# An antibody Fv against the PpiC domain of PrsA

## The starting interface

The starting design was an antibody Fv set against a helical face and adjoining loops of its target, the PpiC domain of the foldase PrsA from Streptococcus mutans serotype c. All structures and binding effects described here were predicted by computation, and none was measured.

Target sequence: KPEVTAQVIQLDSEDKAKSVLEEAKADGADFAKIAKDNTKGDKTEYSFDSGSTNLPSQVLSAALNLDKDGVSDVIKASDSTTYKPVYYIVKITK

Starting design: VH: QVQLVQSGAEVKKPGASVKVSCKASGYTFTRYFANWVRQAPGQGLEWMGEIYPKSGSPYYDEKFQGRVTMTRDTSISTAYMELSRLRSDDTAVYYCARAAPGQGFTLDYWGQGTTVTVSS VL: DIQMTQSPSFLSASVGDRVTITCRASQSISTNLAWYQQKPEKAPKRLIYKASTLSSGVPSRFSGSGSGTEFTLTISSLQPEDFATYYCQQTYSTPYTFGQGTKLEIK

Predicted complex (target, then binder):
């Protein structure tokens, strides 16, 4: 699949991710602003393809199966440094 | 209009327990984490923990683990914090606050506070 | 746990002054920092979230900046109603710890 661009939200608990996802799916929601205001850290925009390593493989896998403007469910992955769970929500913007 | 109304002041003896209530109105109670923050006289703010009303799952600061229980009743939009085996240094104002999921789970609305005095 | 340290603990200033309060984190918290104002015998009020985003209804004389471990709250022209205690809080990871506070008094 060609390279895609996405807005990515990183959160430290499943319940927080579910809460944010509910807000992000509401009518008129500004996903980019919600991502900026909620993500762990300050980076929200990622570009990747199937060979990329800038996101966990679980996140790449889920994101690459979305169409443009598609929003993922909550994706569980691990922090590469701490090995603690990190939860992701992704919206394809291309 | 968002409002958080807490139960009234309590006077307790050491070793007792206290349960503070926080009734929410003006928003969908299950969509927002509730936080508990306390402030001893003349001291700063101390984060105690949080609960997600939809799941009922709490997270506590380690300092309070084993003594604090956070619960909620979604049918009356009310959060509760119970602190057991009270000591004199638990004397404080206890606040509930709503965490905004669209704004990094920072605390956008606060209850009026509940004074708990622990004296021998 | 992430420790938050504010400086100064105590600040005396005059109406119209430019005031800066700093907050340091014991490890990087990126921009996951909020500022609160508290007046005596009242609950805190959120001023800023995500280091620099002004809360709705907060006057534009308040601003925040910083990332990583060092953050500032600035009041560009101090007003009589700004004399209060100010707290930073990190929301990077639980427990969501507060700084010890900065009391701002009239000179």
């Amino acid at each position: 699949k060609p390279e895609v661009t996405a807005q990515v939200i990183q959160l430290d608990s499943e319940d927080k991710a579910k809460s944010v996802l509910e807000e992000a799916k509401a009518d008129g929601a500004d996903f980019a602003k919600i991502a900026k205001d909620n993500t762990k850290g300050d980076k929200t925009e990622y570009s990747f393809d199937s060979g990329s390593t800038n996101l966990p493989s679980q996140v790449l896998s889920a994101a690459l199966n979305l169409d443009k403007d598609g929003v993922s469910d909550v994706i569980k992955a691990s922090d590469s440094t701490t090995y603690k769970p990190v939860y992701y929500i992704v919206k394809i913007t291309k | 209009q968002v409002q958080l109304v807490q139960s009234g002041a309590e006077v307790k003896k050491p070793g007792a327990s206290v349960k503070v209530s926080c009734k929410a109105s003006g928003y969908t109670f299950t969509r927002y984490f509730a936080n508990w923050v306390r402030q001893a006289p003349g001291q700063g703010l101390e984060w105690m923990g949080e609960i997600y009303p939809k799941s009922g799952s709490p997270y506590y600061d380690e300092k309070f683990q084993g003594r604090v229980t956070m619960t909620r009743d979604t049918s009356i939009s009310t959060a509760y914090m119970e602190l057991s085996r009270l000591r004199s240094d638990d004397t404080a104002v206890y606040y509930c606050a709503r965490a905004a999921p669209g704004q990094g789970f920072t605390l956008d609305y606060w209850g009026q506070g509940t004074t708990v005095t622990v004296s021998s | 746990d992430i420790q938050m340290t504010q400086s100064p603990s105590f600040l005396s200033a005059s109406v119209g002054d430019r005031v800066t309060i700093t907050c340091r984190a014991s490890q990087s918290i990126s921009t996951n920092l909020a500022w609160y104002q508290q007046k005596p015998e009242k609950a805190p009020k959120r001023l800023i979230y995500k280091a620099s985003t002004l809360s709705s209804g907060v006057p534009s004389r308040f601003s925040g900046s910083g990332s990583g471990t060092e953050f500032t709250l600035t009041i560009s022209s101090l007003q009589p109603e700004d004399f209060a205690t100010y707290y930073c809080q990190q929301t990077y990871s639980t427990p969501y710890t507060f700084g010890q506070g900065t009391k701002l008094e009239i000179k």

Numbering runs sequentially along each chain. Antibody residues are labelled heavy or light, and unlabelled residues belong to the target.

The heavy chain covered the target helix running from Asp15 to Glu23. There, Lys16 lay among heavy Phe33, heavy Phe105 and light Tyr96 and formed a salt bridge with heavy Glu50. Heavy Tyr52 and heavy Ser55 met Asp15, while heavy Arg31 and heavy Lys54 paired with Glu22. The CDR-H3 backbone hydrogen-bonded to Asp37 and Asn38, and the light chain reached along Lys36 to Asp42. Each step was made on the best design so far, termed the parent sequence, and compared with it.

## Contacts around Lys16 and the Asp37 to Asp42 segment

Given heavy G104Q and light S93D, the substitutions of the first step, predicted binding rose slightly. In CDR-L3, light Ser93 had only grazed Asp12 and Lys40, whereas the aspartate formed a salt bridge with Lys40, despite lying near the like charge of Asp12. Heavy Gln104 gave up the glycine's backbone hydrogen bonds to Asp37 and Asn38, and heavy Arg31 lost its hold on Ser19 and Glu22. The new charge pair may have outweighed these losses, but neither substitution was tested alone. Both entered the parent sequence.

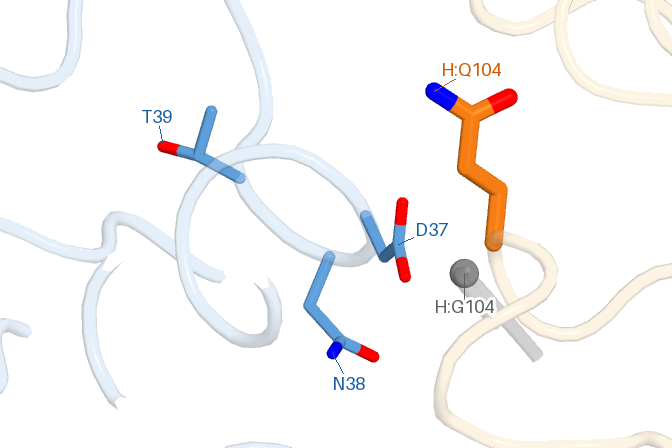
Heavy G104Q is shown beside target Asp37, Asn38 and Thr39, with the old side chain in gray, the new one in orange and target residues in blue. Only one of the repeated predictions is pictured each time, with dashes for its possible hydrogen bonds; the text goes by what most predictions agree on, which may be fewer bonds.

With heavy E50Y, heavy Q103Y and light Y92W, the Fv ended up binding worse in the prediction, and the parent sequence was retained. Heavy Tyr50 could not replace the glutamate's salt bridge to Lys16, and heavy Tyr103 found no steady partner. Light Trp92 still lay against Lys40 and added a backbone hydrogen bond to it. The pose shifted, and heavy Phe33 also came away from Lys16. Leaving that lysine without its countercharge was a plausible cause, though not an isolated one.

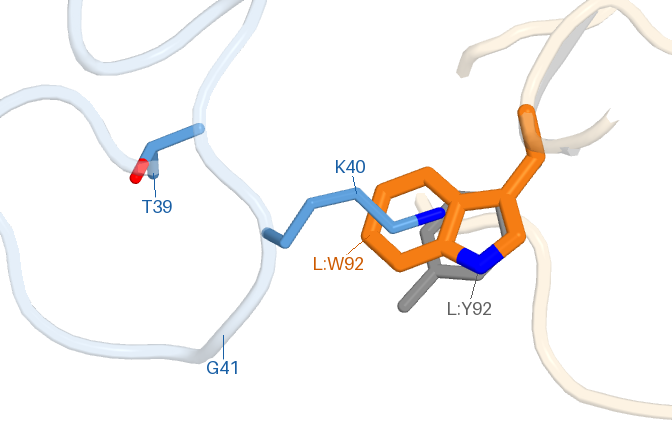
Light Y92W is shown with target Thr39, Lys40 and Gly41, the old binder superimposed on the new pose.

For heavy S55I with light D93R and T94R, the computed verdict was strongly unfavorable, and none was kept. The isoleucine lacked the hydroxyl through which heavy Ser55 had bonded to Asp15. Light Arg93 forfeited the salt bridge to Lys40 and approached Lys84, while light Arg94 kept its backbone bond to Asp12 and rested on Ser13 but came close to Lys16. Repulsion from these lysines probably compounded the loss of polar contacts.

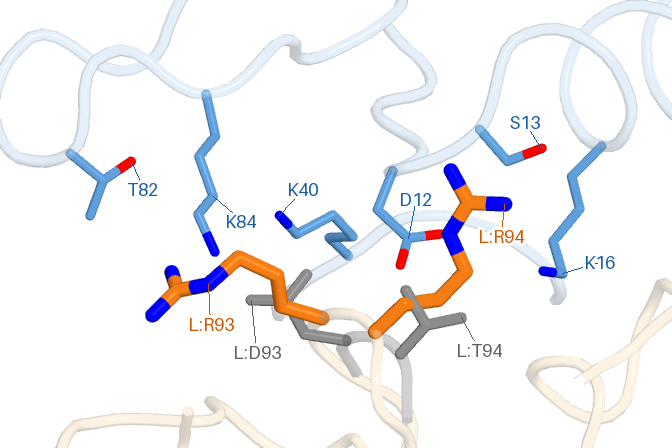
Light T94R and D93R are shown among target Asp12, Ser13, Lys16, Lys40 and Lys84.

In predicted binding, the heavy Q104N variant was essentially unchanged, and it was not adopted. Where the glutamine had brushed Asp37 and Thr39, the shorter asparagine restored the CDR-H3 backbone bonds to Asp37 and Asn38. However, the salt bridges from light Lys50 to Asp37 and from light Asp93 to Lys40 disappeared, suggesting an even exchange.

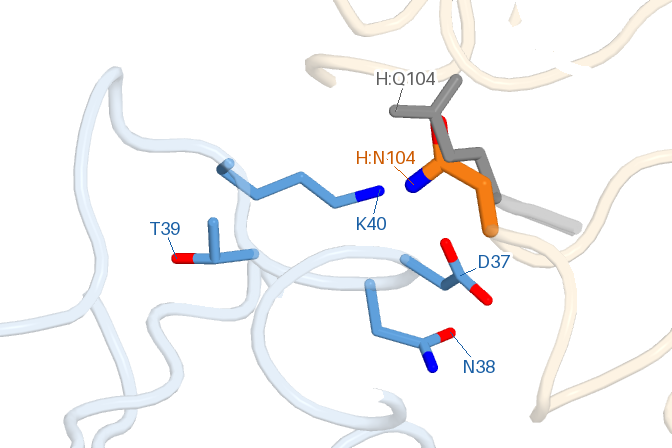
Heavy Q104N is shown alongside target Asp37, Asn38, Thr39 and Lys40.

Light S30H, in CDR-L1, was predicted to preserve affinity. The serine had rested on Gly41 and bonded to its backbone; the larger histidine spanned Gly41 and Asp42 and bonded to the latter. This loop appeared to accept either polar partner, and the parent sequence kept its serine.

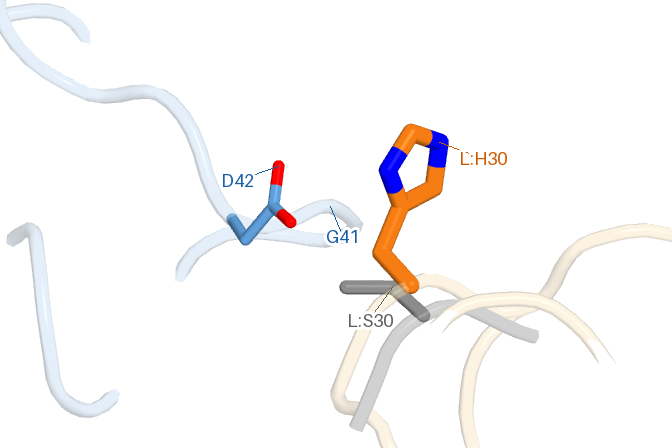
Light S30H is shown next to target Gly41 and Asp42.

## The aromatic residues and CDR-H3

Given light Y96Q, modelled binding dropped. The CDR-L3 tyrosine had lain against Lys16 and hydrogen-bonded to both Lys16 and Asp12, whereas the glutamine scarcely reached the lysine. A tyrosine offers a flat surface for a lysine's aliphatic stem and holds a hydroxyl far from its own backbone, a combination the flexible amide apparently could not supply. The tyrosine stayed.

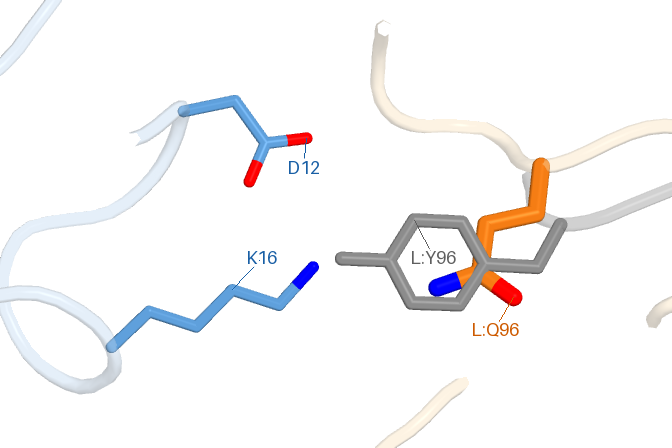
Light Y96Q is shown with target Asp12 and Lys16.

As for heavy F33Y, the Fv was again predicted to bind worse, and the substitution was dropped. The CDR-H1 phenylalanine had covered both Asp15 and Lys16, but the tyrosine retained only Lys16. Heavy Phe105 also parted from Val20, and light Thr94 lost its backbone bond to Asp12. The added hydroxyl may have been hard to accommodate against the helix.

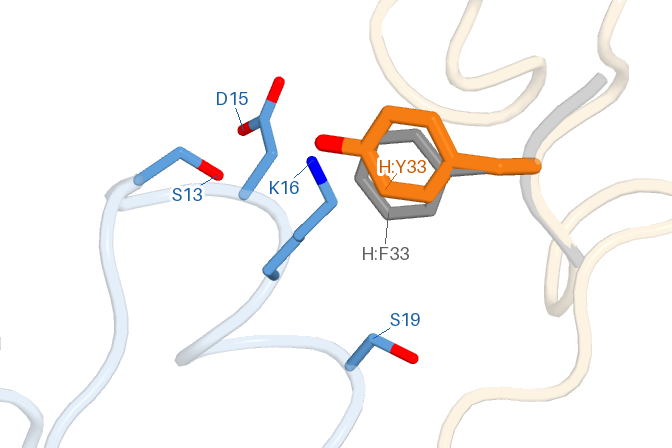
Heavy F33Y is shown beside target Ser13, Asp15, Lys16 and Ser19.

The next step combined heavy Q103P with the reversions heavy Q104G and light D93S, and the computed verdict was neutral. Heavy Pro103, like the glutamine before it, only skimmed Asp37. Heavy Gly104 regained its backbone bond to Asn38 and heavy Arg31 returned to Ser19 and Glu22, while the light-chain salt bridges to Lys40 and Asp37 were lost. Contacts on one chain seemed to compensate for those on the other. The parent sequence stood.

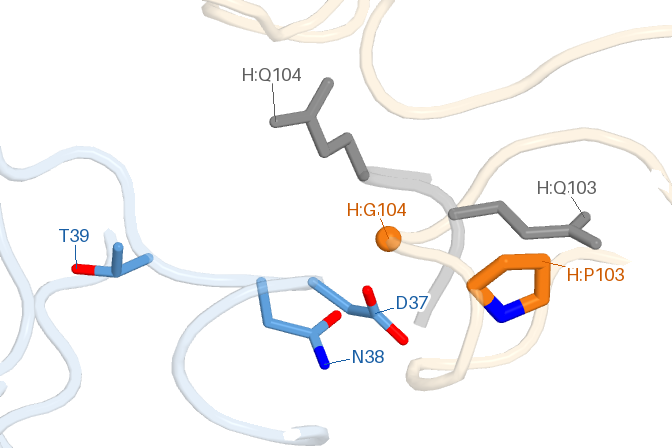
Heavy Q104G and Q103P are shown near target Asp37, Asn38 and Thr39.

## The heavy-chain loops along the Asp15 helix

The variant carrying heavy Y52F and S57H, both in CDR-H2, was about unchanged in expected binding and was not carried forward. Heavy Phe52 lay against Asp15 and Ser19 as the tyrosine had, suggesting that the hydroxyl was dispensable. Heavy His57 turned a marginal contact with Asp15 into a hydrogen bond, and heavy Tyr59 also engaged that aspartate. The loss of light-chain hydrogen bonds to Gly41 and Asp12 may have cancelled these gains.

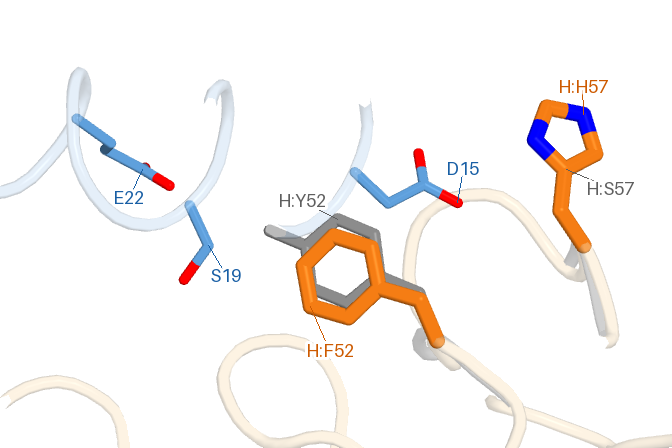
Heavy Y52F and S57H are shown with target Asp15, Ser19 and Glu22.

Heavy Y52K was predicted to lower affinity sharply and was discarded. The lysine still touched Asp15 and bonded to its backbone, but the ring's contact with Ser19 was gone, as were the bond from heavy Ser55 to Asp15 and the packing of heavy Phe105 against Val20. Although the helix carried acidic residues, this position seemed to need a broad ring more than a complementary charge.

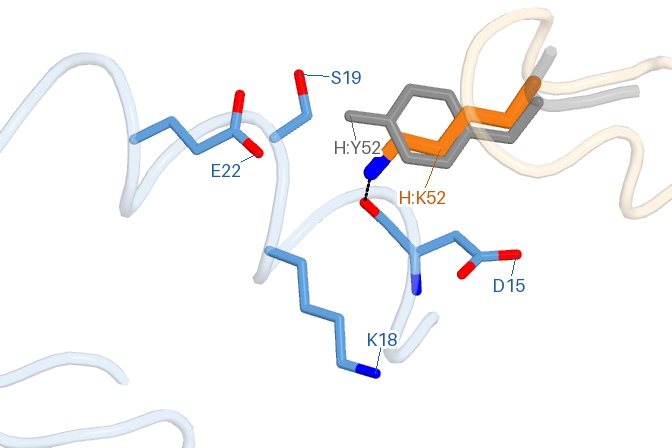
Heavy Y52K is shown beside target Asp15, Lys18, Ser19 and Glu22.

With heavy F33Q, P101S and Q103H together, computed binding fell, leaving the parent sequence in place. Heavy Gln33 held Lys16 but lost Asp15, just as tyrosine had at that position. Heavy Ser101 and heavy His103 made only glancing contacts, like the residues they replaced. Removal of the phenylalanine was therefore the likeliest cause, although losing the proline could also have loosened CDR-H3.

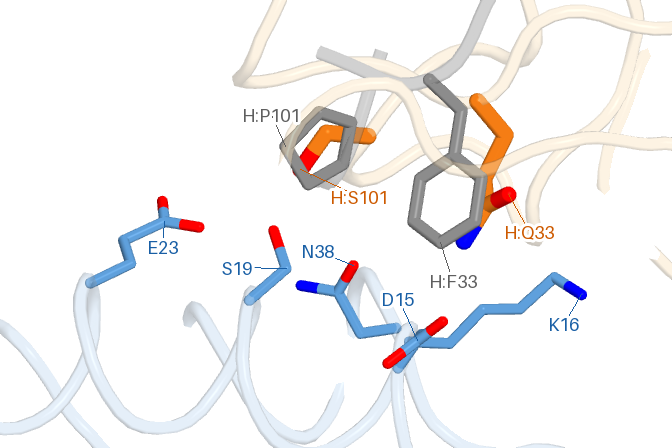
Heavy F33Q and P101S are shown with target Asp15, Lys16, Ser19, Glu23 and Asn38.

With heavy Y52F, A100G and Q103H, the Fv ended up binding slightly better in the prediction. Heavy Phe52 preserved the packing against Asp15 and Ser19, heavy position 100 had no steady target contact before or after, and heavy His103 merely brushed Asp37 and Asn38. The clear gain was that heavy Pro101 settled against Val20, perhaps because the neighboring glycine let the loop adjust. The contacts did not single out any one substitution, and all three joined the parent sequence.

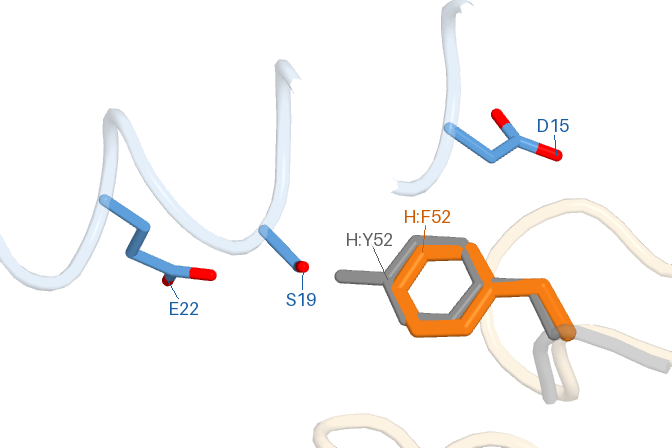
Heavy Y52F is shown against target Asp15, Ser19 and Glu22.

## Packing against Lys40 and Lys16

For light N32T, the predicted verdict was favorable, and the substitution was carried forward. The CDR-L1 asparagine had hovered at the edge of Thr39, Lys40 and Gly41, whereas the threonine packed directly against Lys40. No other contact was gained or lost. Its branched, methyl-bearing side chain probably suited the lysine's hydrocarbon stem better than an amide did.

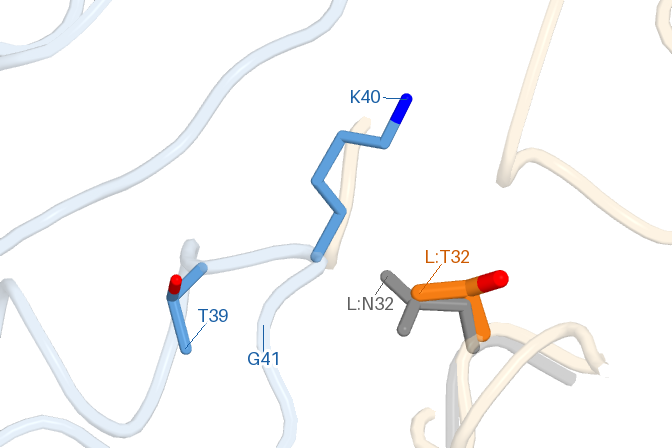
Light N32T is shown beside target Thr39, Lys40 and Gly41.

The variant with heavy F33K and F105E was severely impaired in predicted binding and was not kept. In the parent sequence, heavy Phe33 had covered Asp15 and Lys16, and heavy Phe105 had covered Lys16 and Val20. The variant could not be placed reliably on the target, so its contacts were unknown. Exchanging both rings for charged side chains presumably dismantled the nonpolar enclosure around Lys16.

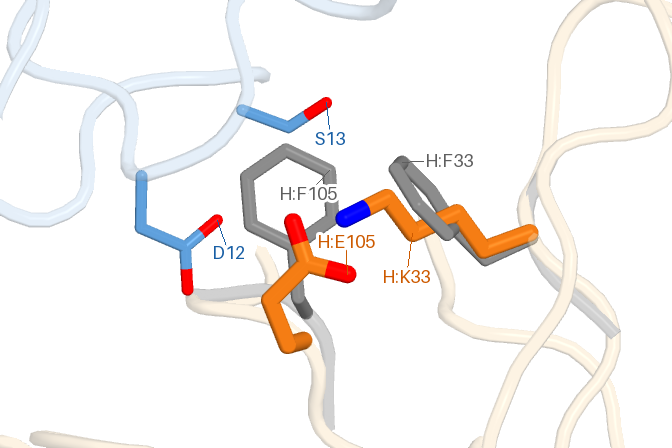
Heavy F105E and F33K are shown with target Asp12 and Ser13, the old binder superimposed on the new pose.

## The resulting interface

The best design was the one produced by the light N32T step. It carried heavy Y52F, A100G, Q103H and G104Q with light N32T and S93D. Its interface was modelled with confidence, and it was predicted to bind far better than the starting design.

Final design: VH: QVQLVQSGAEVKKPGASVKVSCKASGYTFTRYFANWVRQAPGQGLEWMGEIFPKSGSPYYDEKFQGRVTMTRDTSISTAYMELSRLRSDDTAVYYCARAGPGHQFTLDYWGQGTTVTVSS VL: DIQMTQSPSFLSASVGDRVTITCRASQSISTTLAWYQQKPEKAPKRLIYKASTLSSGVPSRFSGSGSGTEFTLTISSLQPEDFATYYCQQTYDTPYTFGQGTKLEIK

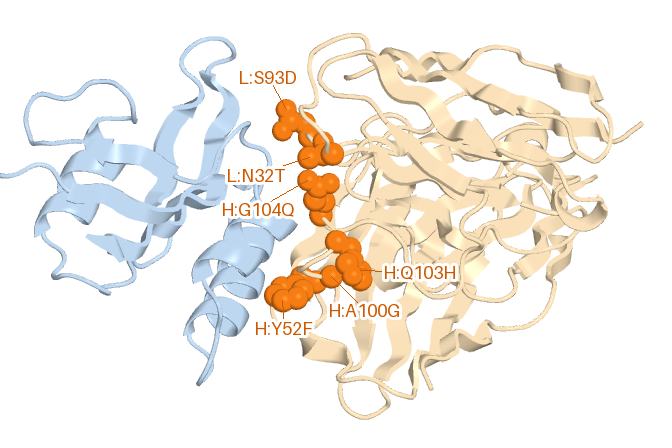
The whole final complex is shown with the target in pale blue, the binder in pale orange and the side chains that differ from the start as orange spheres.

The predictions favored, above all, an enclosure for target Lys16: phenylalanines at heavy 33 and 105, a tyrosine at light 96 and a glutamate at heavy 50. Single substitutions supported this at heavy 33 and light 96, while the evidence at the other positions came from combined changes. Beside Asp15, they favored an aromatic ring at heavy 52, with or without a hydroxyl, and probably a small hydrogen-bonding residue at heavy 55. Target Lys40 was best served by threonine at light 32 alongside the ring of light Tyr92, with aspartate at light 93 a possible modest help.

Light 30 and heavy 103 and 104 tolerated several side chains, and extra hydrogen bonds often coincided with losses elsewhere. The predictions argued against replacing the central rings with polar or charged residues, adding even a hydroxyl to heavy Phe33, removing the countercharge to Lys16, and placing arginines in CDR-L3 near the target's lysines.